Side-chain substitutions in a minibinder against a DUF934 domain-containing protein

The target is a DUF934 domain-containing protein from Paracoccaceae.

Target sequence: MAVLVTDSGFRPDDWRHGYVPLAALSALPDLTGPAAVDLSAPVLSRDDWARLCVALPRLSLIRVRLRHFGDMQALDLARAIRAHGYARRLRAHGAVLAQAYTLVRRAGFDEVELDRDQARRQPPEHWHNNPAWQPRSRLTAR

Starting sequence of the 70-residue binder: HKGRIIMVIISKFDDTYYLSEITDDDELTNREISKKEAKRIVKELLESDEDKDLQVELYNSDTGESKRVR

Here is the predicted structure of the unmutated complex.
């Protein structure tokens, strides 16, 4: 069971609607309810980027994978998504350390998803001692 | 406007090693390094008494294991 890390601490993953693959974003108008996309590749083709941008107003959650620690391309993707007006949930997962939480937040992520082993290795106190940890939850409450 | 480096991460993903640096104003740099270079950098950082507040971590992106070594 996955765990979410936010400015408010650890909580269970509350997303129950699954993820639409990027290639299937054209099907979003046919779906009822909240929709999310999972972006496992940090560099999108021009066509995929255009497809994502068209979908931004409909998406409630975008998940971006950091393939390794220091995955600058994944951070740049998050910045580009925010720069194009996406204001809802943006989730990081993969190679995320608590020490980089502030960097992940500054790239535009609202939350970090941890698997069970990651959460055990990085208990809540690892995340709250970051000096840049602050109450910017109003930017993430959209 | 470049901040002071407060944390260094030497990490591995697959057969590739990375040197990451985090500054006190929350900027991240990341570059690919060789295994030989990674070993040399770790040794130099562990042998240096300069900058007592610098944190140094080893991280394996394949396993998720991390270890603070300084």
């Amino acid at each position: 069971m996955a765990v979410l890390v936010t400015d408010s601490g650890f909580r269970p993953d509350d997303w129950r609607h699954g993820y639409v693959p990027l290639a299937a974003l054209s099907a979003l108008p046919d779906l009822t309810g909240p929709a999310a996309v999972d972006l496992s590749a940090p560099v999108l083709s021009r066509d995929d980027w255009a497809r994502l941008c068209v979908a931004l107003p409909r998406l409630s959650l975008i998940r971006v994978r950091l393939r390794h620690f220091g995955d600058m391309q994944a951070l740049d993707l998050a910045r580009a998504i925010r720069a194009h007006g996406y204001a809802r949930r943006l989730r990081a997962h993969g190679a995320v350390l608590a020490q980089a939480y502030t960097l992940v937040r500054r790239a535009g992520f609202d939350e970090v998803e941890l698997d069970r082993d990651q959460a055990r290795r990085q208990p809540p106190e690892h995340w709250h001692n970051n000096p840049a940890w602050q109450p910017r939850s109003r930017l993430t409450a959209r | 406007h470049k901040g002071r480096i407060i944390m260094v991460i030497i990490s591995k993903f697959d057969d590739t090693y990375y040197l990451s640096e985090i500054t006190d104003d929350d900027e991240l740099t990341n570059r690919e390094i060789s295994k030989k270079e990674a070993k040399r950098i770790v040794k130099e950082l562990l042998e240096s008494d300069e900058d007592k507040d610098l944190q140094v971590e080893l991280y394996n992106s394949d396993t998720g294991e991390s270890k603070r070594v300084r």

The target site comprises a loop from Arg67 to Gly70, a second loop region from Gly94 to Ala100, and helical residues including Met72, Leu103, Arg106, Arg121 and Asn129. The binder meets it mainly with its strands. All structures and outcomes are computed, and none is confirmed by experiment. Each candidate carries one substitution and is compared with the template, the best design up to that point.

Following Phe13 to Asp, the target is predicted to be bound less well than by the template. Phe13, in the first strand, rests against target Arg67 and His68, and the candidate cannot be placed reliably. A small carboxylate probably cannot replace the ring's broad surface.

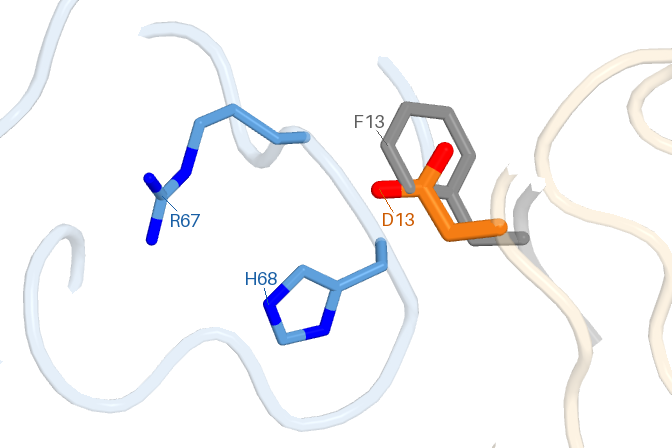
Phe13 to Asp near target Arg67 and His68, with the old side chain gray, the new one orange and target residues blue. The close-ups each come from a single predicted structure, whose polar contacts are dashed; a bond that most other predictions lack is treated as absent in the text.

After Leu28 to Phe, the binder is predicted to bind more loosely. Leu28, in the third strand, sits against target Met72 and Leu103. The candidate's position is uncertain, but a rigid ring may fit poorly between these nonpolar side chains.

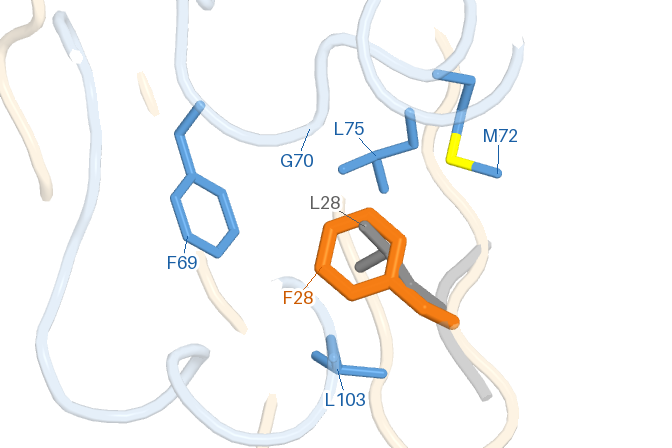
Leu28 to Phe, overlaid on the earlier pose, with target Met72, Leu75 and Leu103.

Introduced into the binder, Asp26 to Leu leaves predicted affinity about the same, and is not kept. Asp26, also in the third strand, touches target Thr102 and forms a salt bridge with Arg106. Leucine touches both and makes a backbone hydrogen bond to Arg106, while binder Glu65 gains contact with target Arg121. These gains may offset the lost charge pair.

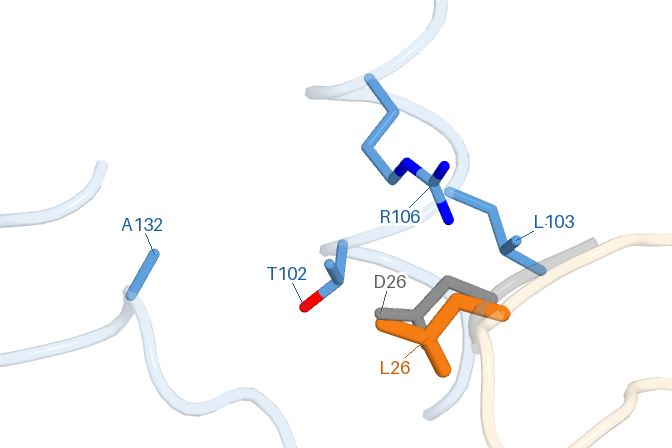
Asp26 to Leu with target Thr102, Leu103 and Arg106.

Following Ile22 to Val, the target is expected to be held more weakly. Ile22, in the second strand, contacts target Leu103, and no dependable arrangement emerges for valine. The loss of one carbon may spoil a close nonpolar fit.

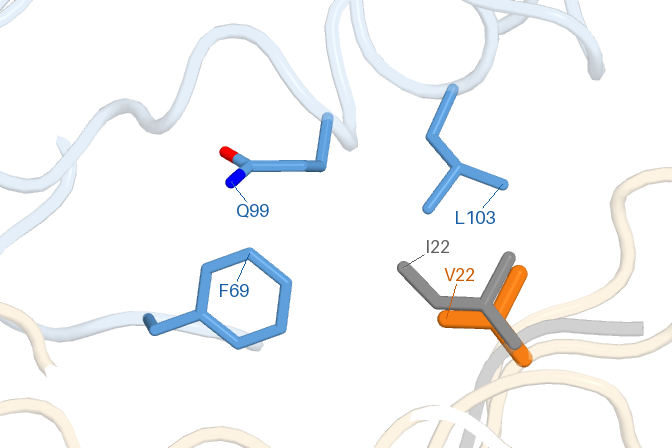
Ile22 to Val with target Phe69, Gln99 and Leu103.

After Ser61 to His, the binder is expected to bind much more loosely. This loop serine lies against target His68 and hydrogen-bonds to the Phe69 backbone. The candidate's placement is unresolved, plausibly because an imidazole is too bulky to stand in for a hydroxyl so near the target's main chain.

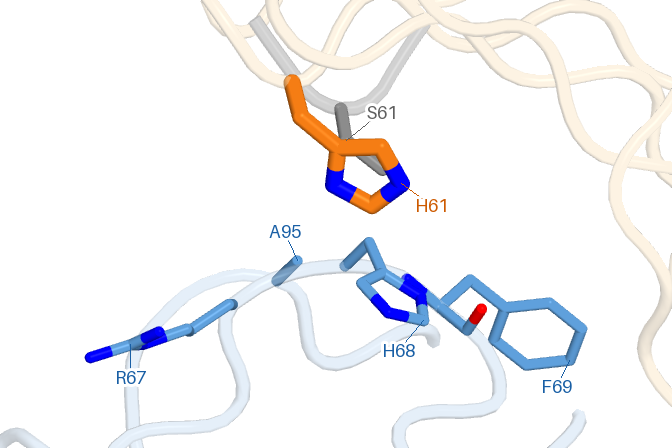
Ser61 to His with target His68, Phe69 and Ala95.

Tyr18 to Gln gives a predicted affinity that is severely compromised. Tyr18, in the second strand, leans on target His68, whereas the glutamine candidate has no well-defined binding mode. A flexible amide probably offers the histidine less than a flat ring does.

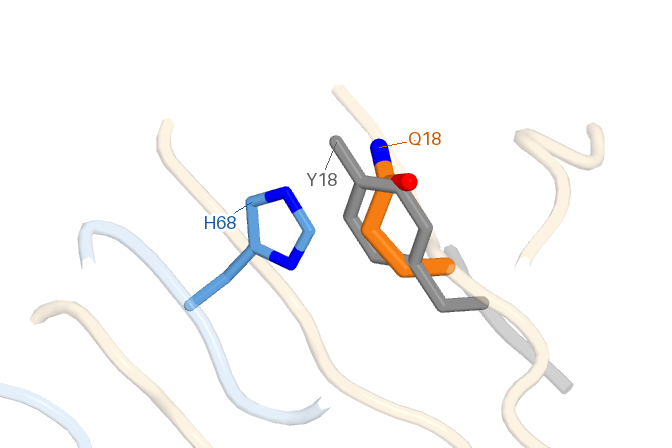
Tyr18 to Gln beside target His68.

Following Ile9 to Val, the target is predicted to be bound better, and this candidate becomes the template. Both side chains contact target Phe69 from the first strand, so the contacts do not explain the gain. Valine keeps the branching that suits a strand and may fit the ring more comfortably.

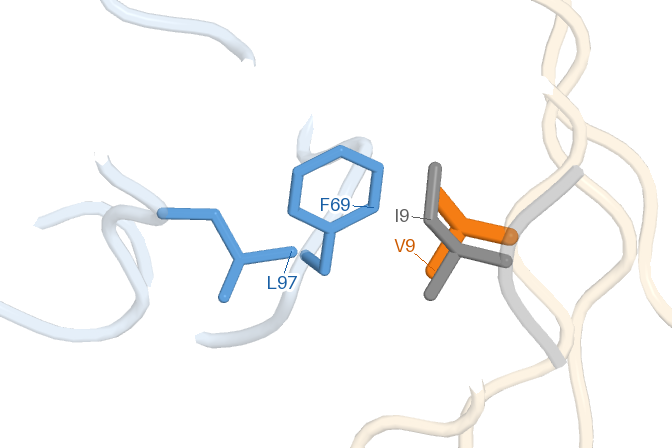
Ile9 to Val with target Phe69 and Leu97.

After Asn30 to Leu, the binder is predicted to bind far more loosely. Asn30, in the third strand, sits against target Gly70 and hydrogen-bonds to its backbone. The candidate is not reliably positioned. Leucine is similar in size but has no polar group, which suggests that the hydrogen bond matters.

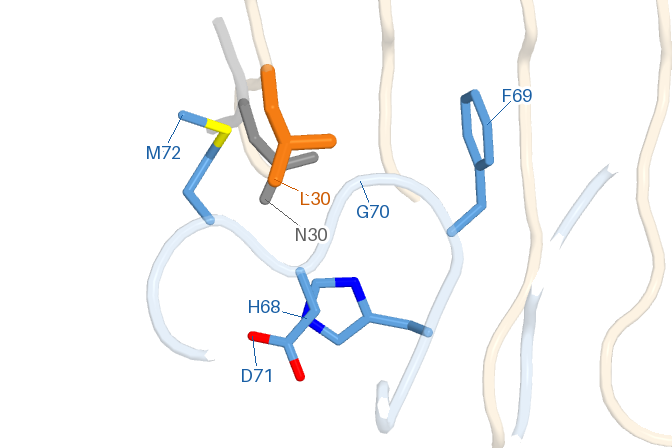
Asn30 to Leu with the target segment from His68 to Met72.

Gly64 to Asn sharply lowers predicted affinity. Gly64, in the fifth strand, only grazes target Arg121, and the modelled complex becomes uncertain with asparagine. The position may need glycine's small size or its freedom of backbone conformation.

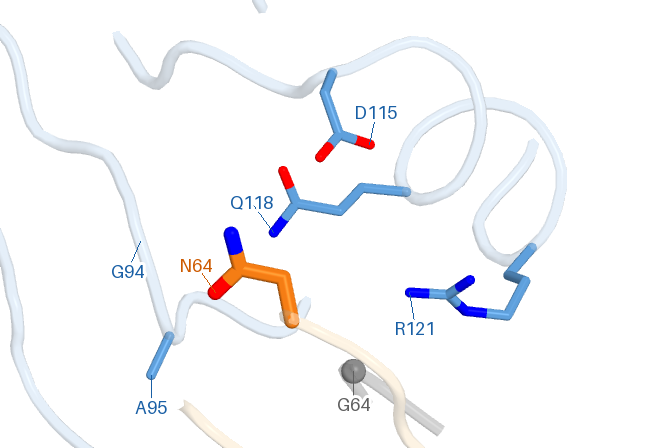
Gly64 to Asn with target Gly94, Ala95, Gln118 and Arg121.

Following Glu57 to Tyr, the target is predicted to be bound far better, and the substitution joins Val9 in the template. Glu57, in the fourth strand, hydrogen-bonds to target Gln99. Tyrosine instead lies across both Leu97 and Gln99, and binder Asp25 gains a backbone hydrogen bond to target Arg106. Covering the nonpolar leucine with a ring is probably worth more than the original polar contact.

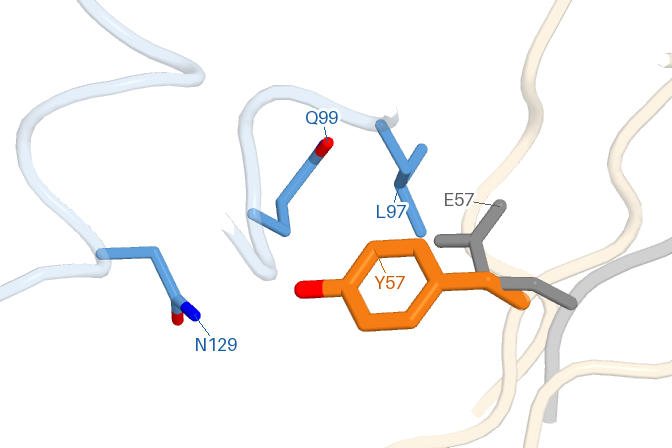
Glu57 to Tyr with target Leu97, Gln99 and Asn129.

After Asp25 to Glu, the binder is predicted to bind more tightly, and this substitution is also carried forward. The loop aspartate has a backbone hydrogen bond to target Arg106, whereas glutamate only brushes that residue. The contacts leave the improvement unexplained.

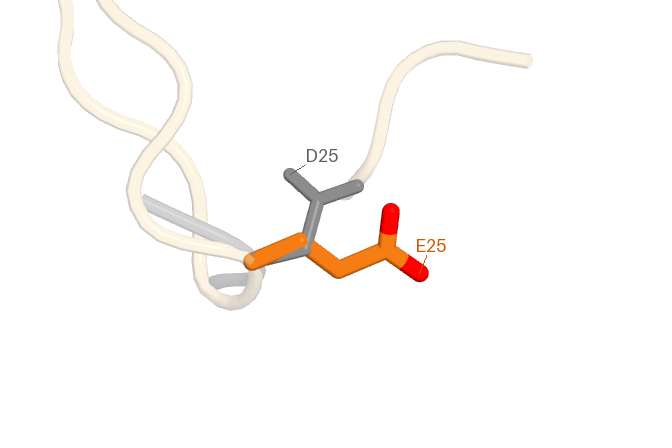
Asp25 to Glu, with no target residue near enough to be drawn.

Introduced into the current template, Gly64 to Asn gives a greatly reduced predicted affinity. Where glycine skims target Arg121, asparagine now touches Gln118 and makes a backbone hydrogen bond to Arg121. A loss despite added contacts suggests a cost in crowding or backbone strain.

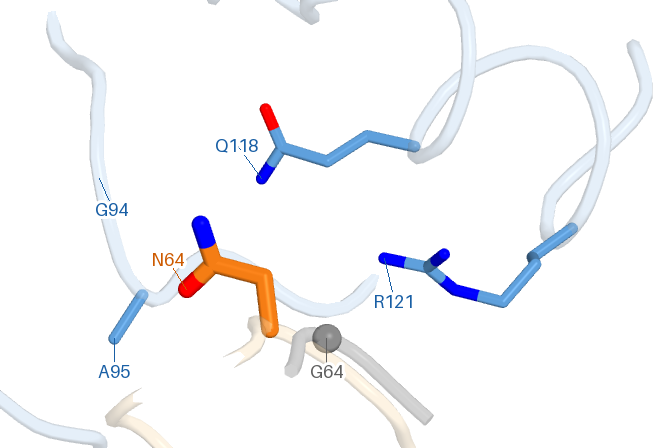
Gly64 to Asn with target Ala95, Gln118 and Arg121.

Following Phe13 to Asp in this template, the target is expected to be bound less well. Both residues touch target His68. Binder Val9 gains contact with target Leu97 and binder Asp26 with target Thr102, but binder Gln55 loses its hydrogen bond to target Asn129. Removing the ring seems to weaken the His68 contact and shift the interface.

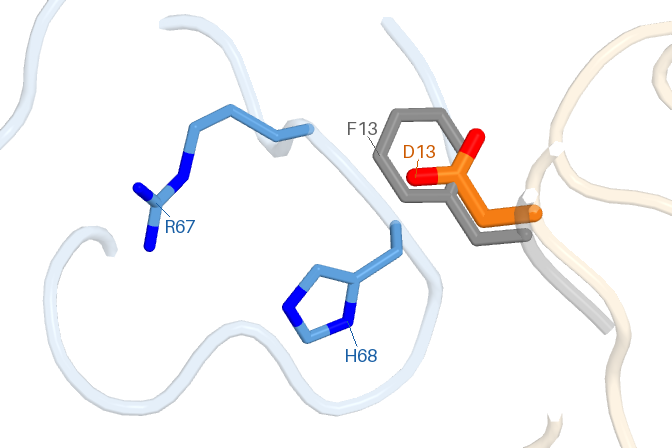
Phe13 to Asp with target Arg67 and His68.

After Glu65 to Gly, the binder is expected to bind more loosely. Glu65, in the fifth strand, lies along target Arg121, which glycine scarcely reaches. New contacts from binder Val9 to target Leu97 and from binder Tyr59 to target Val96 do not compensate. A long acidic side chain probably suits the arginine, and glycine may also loosen the strand.

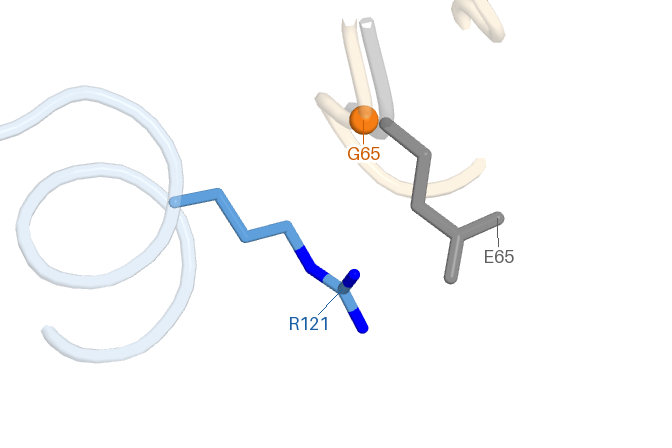
Glu65 to Gly beside target Arg121.

Glu25 to Tyr gives a predicted affinity that is essentially conserved, and the template keeps glutamate. Both residues make only marginal contact with target Arg106. This loop position appears too peripheral for either charge or aromatic surface to be decisive.

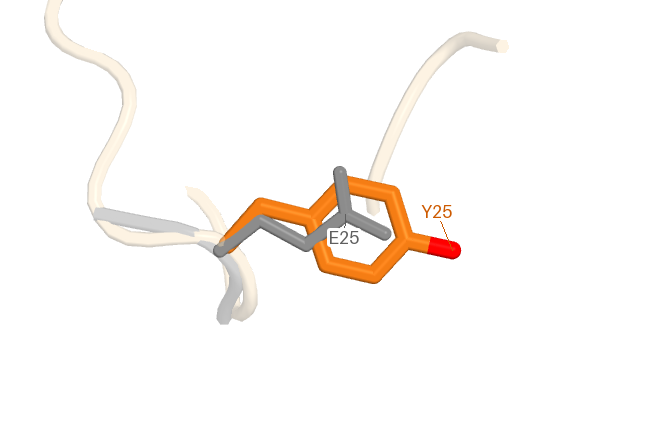
Glu25 to Tyr, with no target residue within drawing range.

Following Ile22 to Phe, the target is predicted to be bound much less well. In this template Ile22 lightly touches target Phe69, Ala100 and Leu103, and the candidate finds no clear placement. Since the smaller valine also loses ground, the space appears matched to isoleucine.

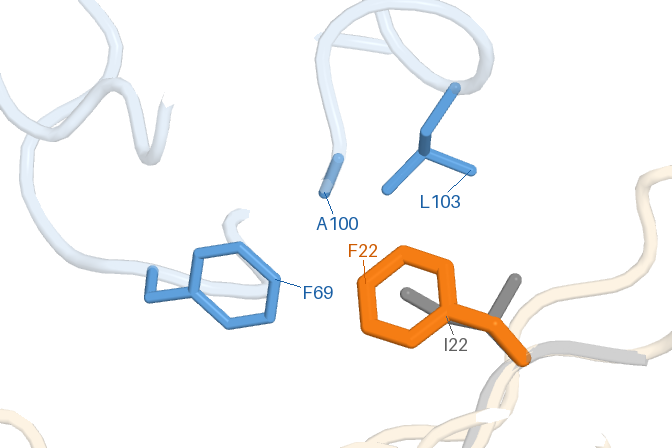
Ile22 to Phe, overlaid on the earlier pose, with target Phe69, Ala100 and Leu103.

After Glu65 to Pro, the binder is predicted to bind far more loosely. Glutamate contacts target Arg121, while the proline candidate gives no trustworthy model of the complex. Like glycine, proline lacks the long acidic side chain, and its constrained backbone probably distorts the strand as well.

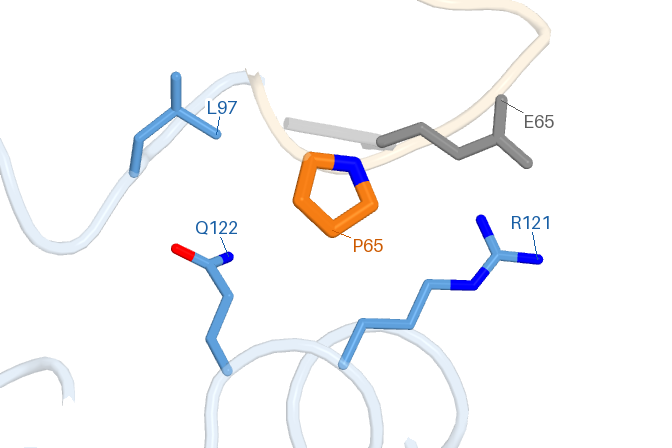
Glu65 to Pro with target Leu97, Arg121 and Gln122.

The best design overall combines Ile9 to Val, Glu57 to Tyr and Asp25 to Glu. Its interface is modelled with confidence, and it is predicted to bind far better than the starting design.

Final sequence: HKGRIIMVVISKFDDTYYLSEITDEDELTNREISKKEAKRIVKELLESDEDKDLQVYLYNSDTGESKRVR

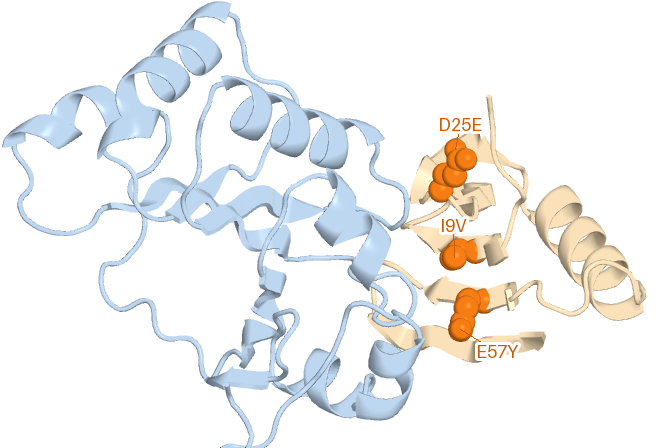
The final complex, with the target pale blue, the binder pale orange and the substituted side chains as orange spheres.

The predictions favor a binder that encloses the target's His68 to Gly70 loop with rings and small polar groups. Binder Phe13 and Tyr18 supply rings against His68, while Ser61 and Asn30 hydrogen-bond to the backbone of Phe69 and Gly70. Target Phe69 is also met by binder Val9, preferred to isoleucine, and by Ser20 and Tyr59, which are untested. Tyrosine at binder position 57, covering target Leu97 and Gln99, brings the largest predicted gain. Near target Leu103, the favored binder residues are the aliphatic Ile22 and Leu28, and near target Arg121 they are Gly64 and Glu65. The edge by target Arg106 is more tolerant, accepting aspartate or leucine at position 26 and glutamate or tyrosine at 25.

The predictions disfavor exchanging the rings at binder positions 13 and 18 for polar side chains, adding bulk at 22, 28, 61 or 64, shortening Ile22, removing the amide at 30, and placing glycine or proline at 65.